The target is a 1-acyl-sn-glycerol-3-phosphate acyltransferase from a Chloroflexota bacterium. The site is a largely hydrophobic surface, edged with charged residues, where the N-terminal helix meets two other stretches of helix and loop.

Target sequence: MTRDVLRRLARLASSSLLRLAVRGLENVPHEGGLLLAMNHLGDADPILVIGFAPREVEVIGKAEILRWPIFGSLARDYGMIPVRRGQPDRETLNMALDVLKSGKALLIAPEGRESRSHTLETAKGGAAFLALHSRVPIVPIAITGTENRKVYSAWMRLKRPCVTLTFGQPFTLPPNIRRQDAADLIMRRISELLPPEYRGVYGSQSVELEQ

The starting design is a three-helix minibinder of 74 residues: DDDDDKHRRLLRAFRKLMRAFFDDDDDSPEEMREDFRAFLRAAAELVDDDDDREVVVRALKAFERIFMREAPFR

All structures and outcomes here are computed, and none has been checked by experiment. Each trial alters the reference, the best design so far, and is compared with it. Changes are always in the binder.

## Trial 1

F to M at position 21 accompanies M to Y at position 32. Binder F21 rests on target W68, P69 and F71, and binder M32 on target P69 and I70. The modelled interface is essentially as good as before, and the reference stays. Methionine trades target W68 for I70, while tyrosine keeps only I70, suggesting that this patch accepts several nonpolar shapes.

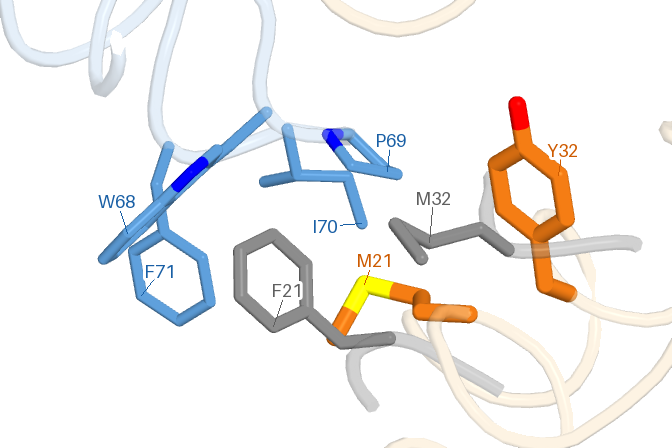
F to M at position 21 and M to Y at position 32, with old side chains gray, new ones orange, and target W68, P69, I70 and F71 blue. In every panel, a dashed line is a polar contact in that particular model; the description keeps to bonds found in a majority of the models.

## Trial 2

The changes are D to E at position 4, F to L at 14 and L to F at 60. Only binder F14 has steady partners, target L17 and W155. The set is predicted to be harmless but is not adopted. Leucine reaches both partners, so an aromatic ring seems unnecessary there.

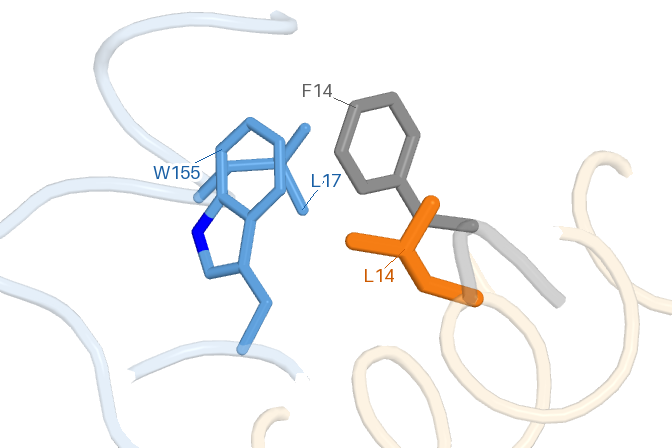
F to L at position 14, beside target L17 and W155.

## Trial 3

H to R at position 7 joins I to R at 66. Binder H7 lies against target R160, and binder I66 grazes target M1, S73 and D77. The calculation favors this variant, which becomes the reference. The new R66 forms a salt bridge with target D77, while binder R7 sits near the like charge of target R160. The bridge plausibly outweighs that repulsion, though neither change is tested alone.

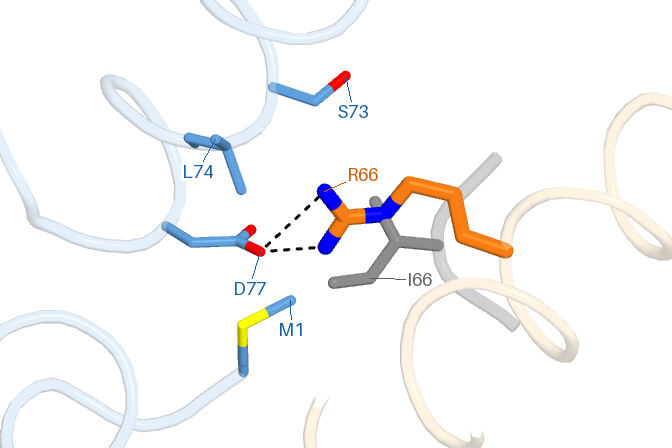
I to R at position 66, with target M1, S73, L74 and D77.

## Trial 4

L to I at position 11 is paired with M to L at 32. Binder L11 touches target L158 and R160, and binder M32 target P69 and I70. The modelled interface deteriorates sharply. Position 32 keeps its partners, whereas isoleucine exchanges target R160 for W155. Branching close to the backbone may fit poorly at position 11.

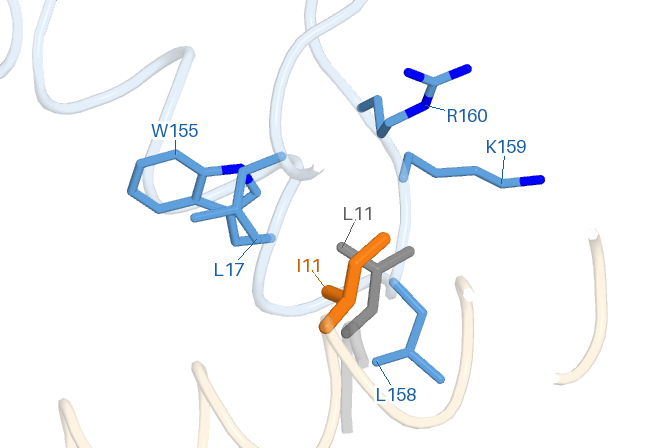
L to I at position 11, near target W155, L158 and R160.

## Trial 5

This trial makes L to D at position 10 and F to Y at 36, where the old residues meet target S16 and I70 respectively. The variant is a far poorer predicted binder, with no reliable placement on the target. Burying a carboxylate or a hydroxyl among nonpolar groups could be responsible.

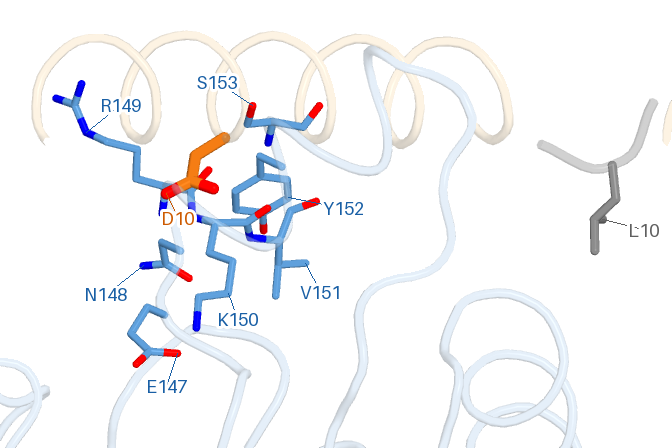
L to D at position 10, overlaid on the reference pose, with target E147 through S153.

## Trial 6

L to T at position 46 comes with L to F at 60 and F to I at 63. Binder L46 skims target S16, binder L60 has no steady partner, and binder F63 presses on target I70. The combination is disfavored by the calculation. Isoleucine contacts target M1 and L74 instead, and binder M32 and R33 also lose target I70. Thinner coverage of that hydrophobic residue may contribute.

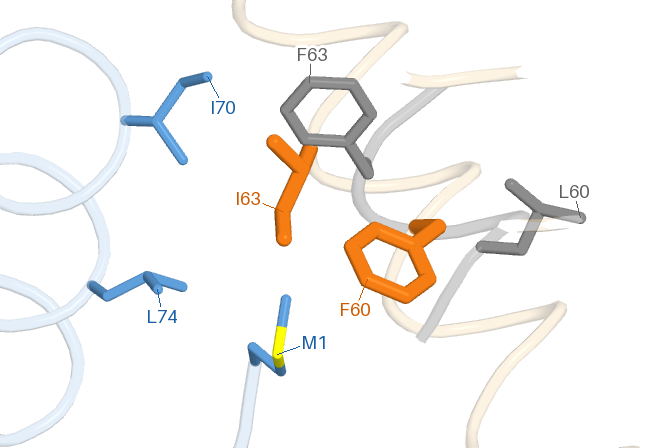
F to I at position 63 and L to F at 60, with target M1, I70 and L74.

## Trial 7

L to T at position 46 returns, with V to I at 55 and E to Y at 70. Binder L46 grazes target S16, binder V55 contacts target R8 and L9, and binder E70 has no lasting contact in this reference. Together they are predicted to be harmful. Isoleucine keeps valine's partners and the other two make no steady contact, which leaves the decline largely unexplained.

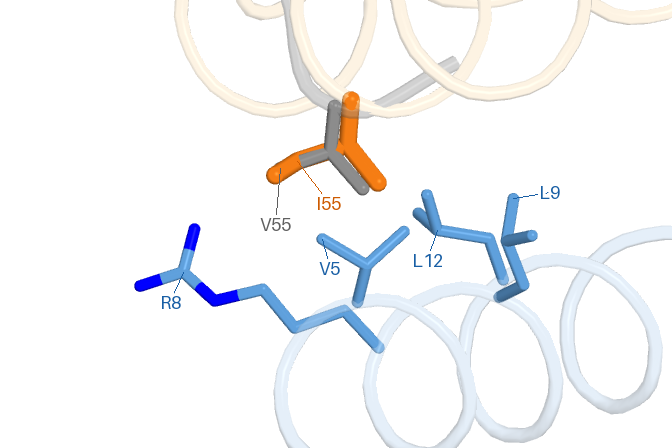
V to I at position 55, alongside target V5, R8, L9 and L12.

## Trial 8

The changes are L to F at position 11, F to Y at 14 and F to K at 39. Binder L11 meets target L158 and R160; both phenylalanines touch target L17, and binder F14 also reaches target W155. The calculation strongly disfavors the variant and finds no dependable binding mode. Added bulk, polarity and charge probably disturb this hydrophobic cluster.

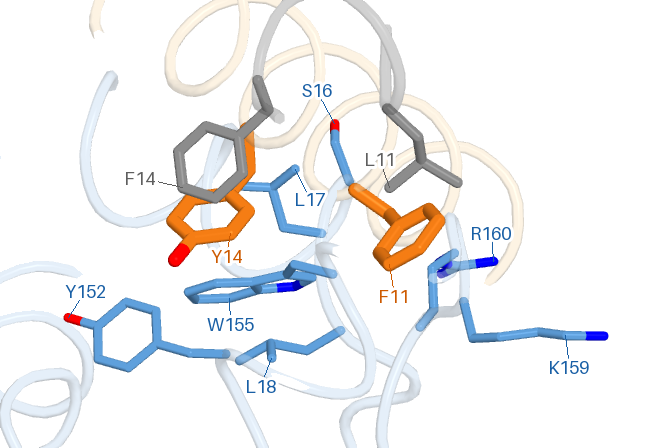
L to F at position 11 and F to Y at 14, overlaid on the reference pose, near target L17, W155 and R160.

## Trial 9

L to H at position 46 is combined with D to W at 52 and V to I at 56. Binder D52 lies on target L12, while binder L46 brushes target S16 and binder V56 brushes target L9 and L12. Predicted binding is much poorer, and the complex cannot be modelled with confidence. Crowding against the target's first helix is one possible cause.

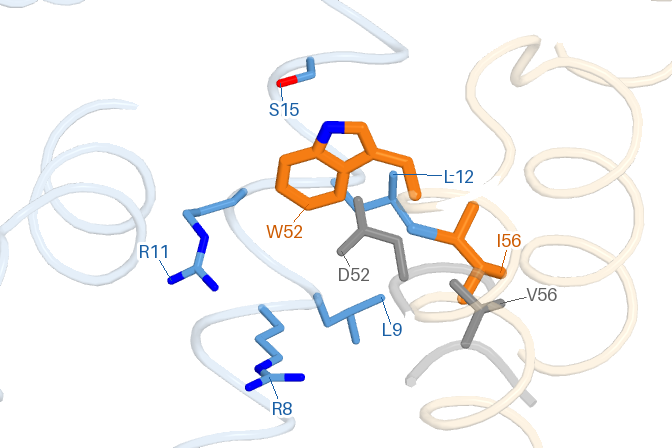
D to W at position 52 and V to I at 56, facing target R8, L9 and L12.

## Trial 10

Here the changes are V to A at position 55, A to I at 59 and R to Y at 66. Valine touches target R8 and L9, alanine touches target L9, and arginine pairs with target D77. The modelled interface deteriorates. Isoleucine spans target M1, V5 and L9, but position 55 nearly disengages and tyrosine rests on target S73. The added packing apparently cannot repay the lost contacts, salt bridge included.

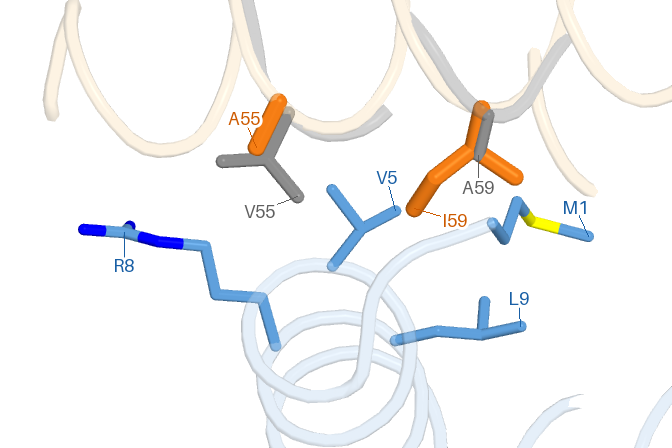
A to I at position 59 and V to A at 55, with target M1, V5, R8 and L9.

## Trial 11

R to Y at position 15 accompanies R to I at 66. Binder R15 lies along target M156 and L158, hydrogen bonding to the former's backbone, and binder R66 pairs with target D77. The pair is predicted to be very harmful, leaving the binder's placement uncertain. Removing both arginines' polar interactions is a likely reason.

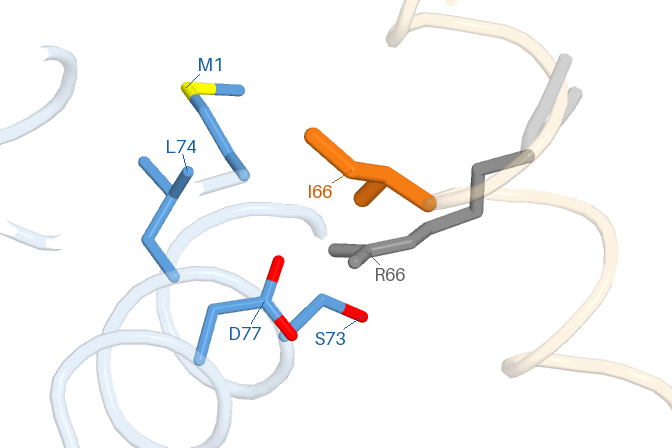
R to I at position 66, near target M1, S73, L74 and D77.

## Trial 12

L to W at position 11 joins F to L at 63. The original leucine contacts target L158 and R160, and the phenylalanine target I70. This is a far poorer predicted binder, without a trustworthy pose. Isoleucine, phenylalanine and tryptophan at position 11 all accompany large losses, suggesting a space fitted to leucine, although each comes with other changes.

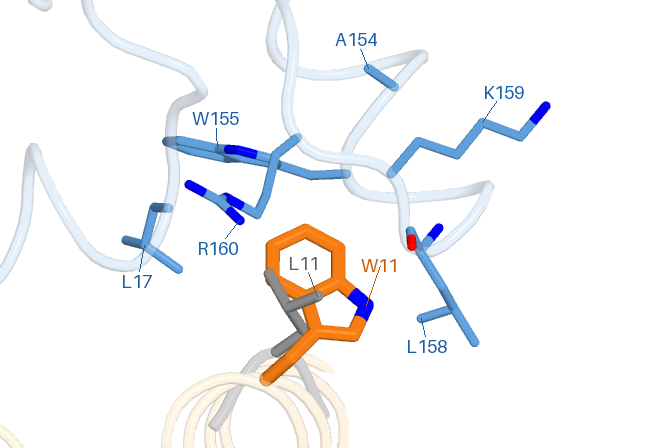
L to W at position 11, beside target W155, L158 and R160.

## Trial 13

F to L at position 14 is combined with A to L at 43 and F to I at 63. Binder F14 touches target L17 and W155, binder A43 has no steady partner, and binder F63 touches target I70. The modelled interface improves greatly, and the variant becomes the reference.

Binder L14 keeps both partners, binder L43 reaches target A13, and binder I63 turns to target M1. Binder L10 and L40 also gain target L17 and L9 respectively. A leucine filling the space over a small alanine is a plausible explanation, since the other two changes appear earlier in sets that bring no gain, but no variant isolates it.

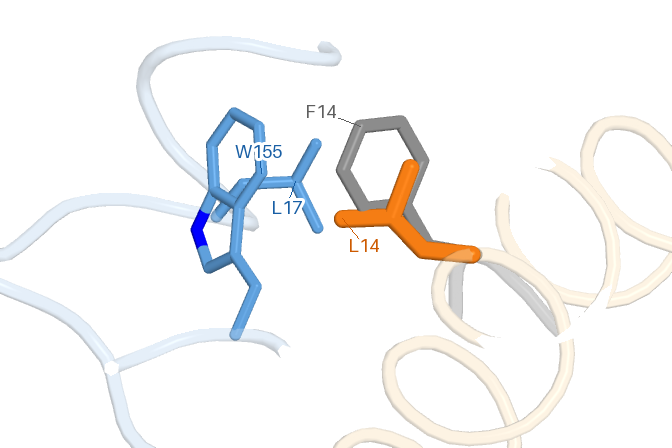
F to L at position 14, with target L17 and W155.

## Trial 14

The changes are D to G at position 25, a loop residue without steady target contact, and F to Y at 67, which rests on target I70. The calculation is indifferent, so the reference stands. Tyrosine has no stable partner, suggesting that this particular contact is dispensable.

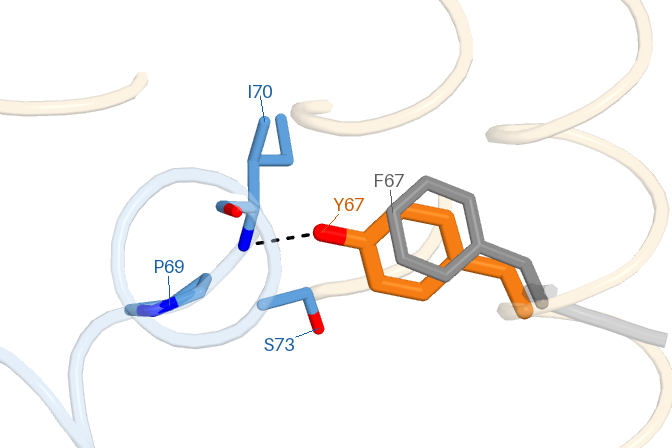
F to Y at position 67, near target P69, I70 and S73.

## Trial 15

A to G at position 59 is paired with L to F at 60. The alanine touches target M1, while the leucine has no steady partner. The pair is disfavored by the calculation. Glycine only skims target M1, V5 and L9, and phenylalanine adds no contact. Losing the methyl group may loosen both the packing and the helix.

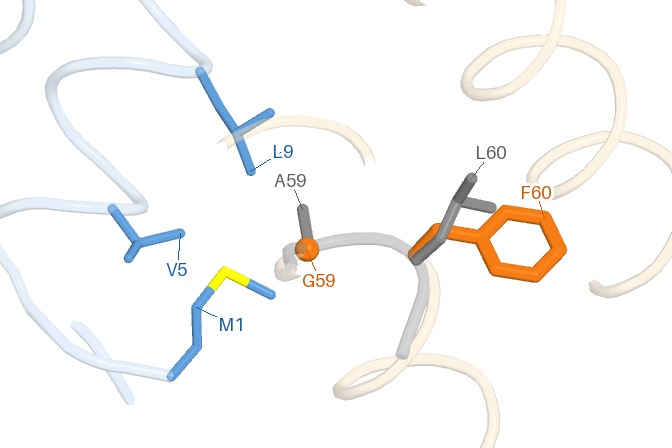
A to G at position 59 and L to F at 60, with target M1, V5 and L9.

## Trial 16

R to V at position 12 comes with L to F at 60 and E to Y at 70. Of these, only binder R12 engages the target, at L158. The result is a poorer predicted binder. Valine retains that contact and the others gain none, so the contacts offer no clear cause.

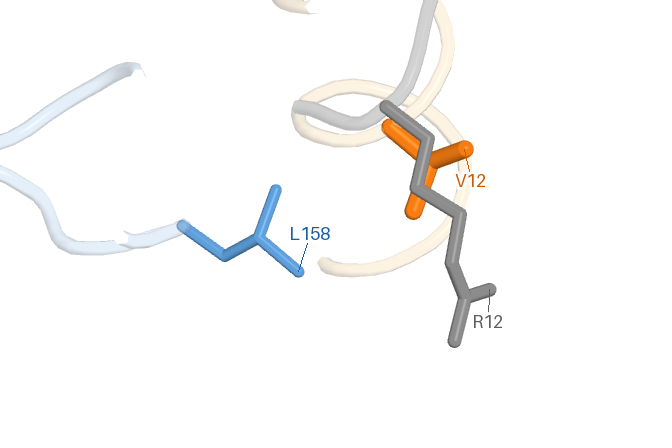
R to V at position 12, beside target L158.

## Trial 17

D to R at position 5 joins V to I at 55. The aspartate has no steady partner, and the valine now contacts target V5 and R8. The pair is predicted to be harmless, and the reference is retained. Both positions engage the target as before, so there seems to be room for isoleucine's extra carbon.

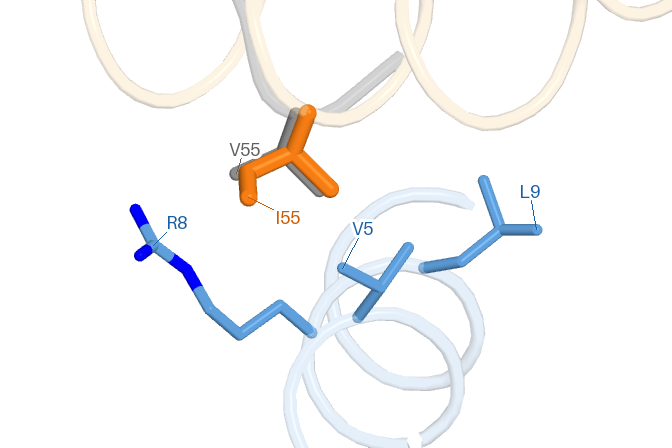
V to I at position 55, facing target V5, R8 and L9.

## Trial 18

The changes are D to E at position 4, P to G at 29 and V to I at 55. Only the valine has steady partners, target V5 and R8. The modelled interface holds level, and the changes are not kept. Isoleucine preserves both contacts and glycine merely grazes target P69, probably too little to matter.

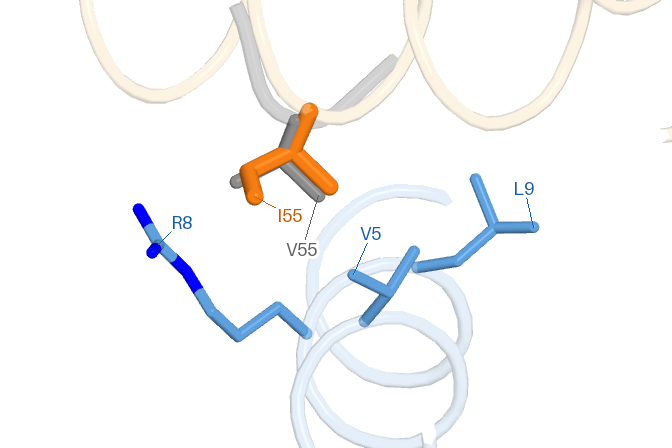
V to I at position 55, with target V5, R8 and L9.

## What the target asks of a binder

The best design comes from trial 13 and is a far better predicted binder than the start. It carries H to R at position 7, F to L at 14, A to L at 43, F to I at 63 and I to R at 66.

Final sequence: DDDDDKRRRLLRALRKLMRAFFDDDDDSPEEMREDFRAFLRALAELVDDDDDREVVVRALKAIERRFMREAPFR

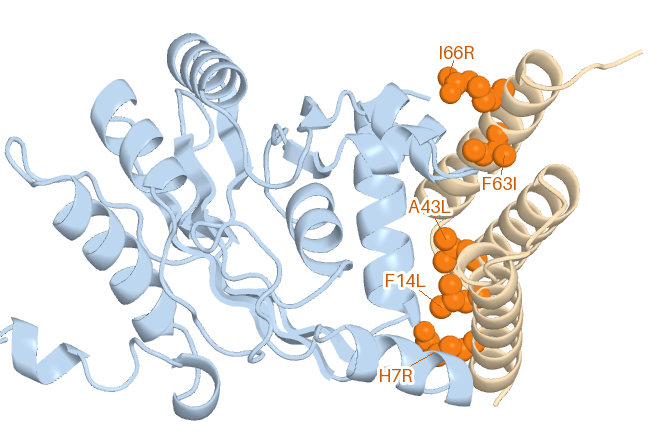
The final complex, with the target pale blue, the binder pale orange and side chains that differ from the start as orange spheres.

The predictions favor a broad, closely fitted hydrophobic face. Binder L10, L14, F39, L40 and L43 cover target L9, A13 and L17, while binder A59, A62 and I63 gather at target M1. Binder F21, M32 and F36 cover target W68 through F71, and binder L11, M18 and F22 meet the stretch from target Y152 to L158. Leucine appears preferred at position 11 and sufficient at 14, and position 55 accepts valine or isoleucine. Arginines supply polar anchors, from position 15 to the backbone of target M156 and from position 66 to target D77.

Judging from changes made in combination, the calculation disfavors charges at binder positions 10 and 39, aromatic or beta-branched residues at 11, extra bulk around 52 and 56, glycine at 59, and loss of the arginine anchors.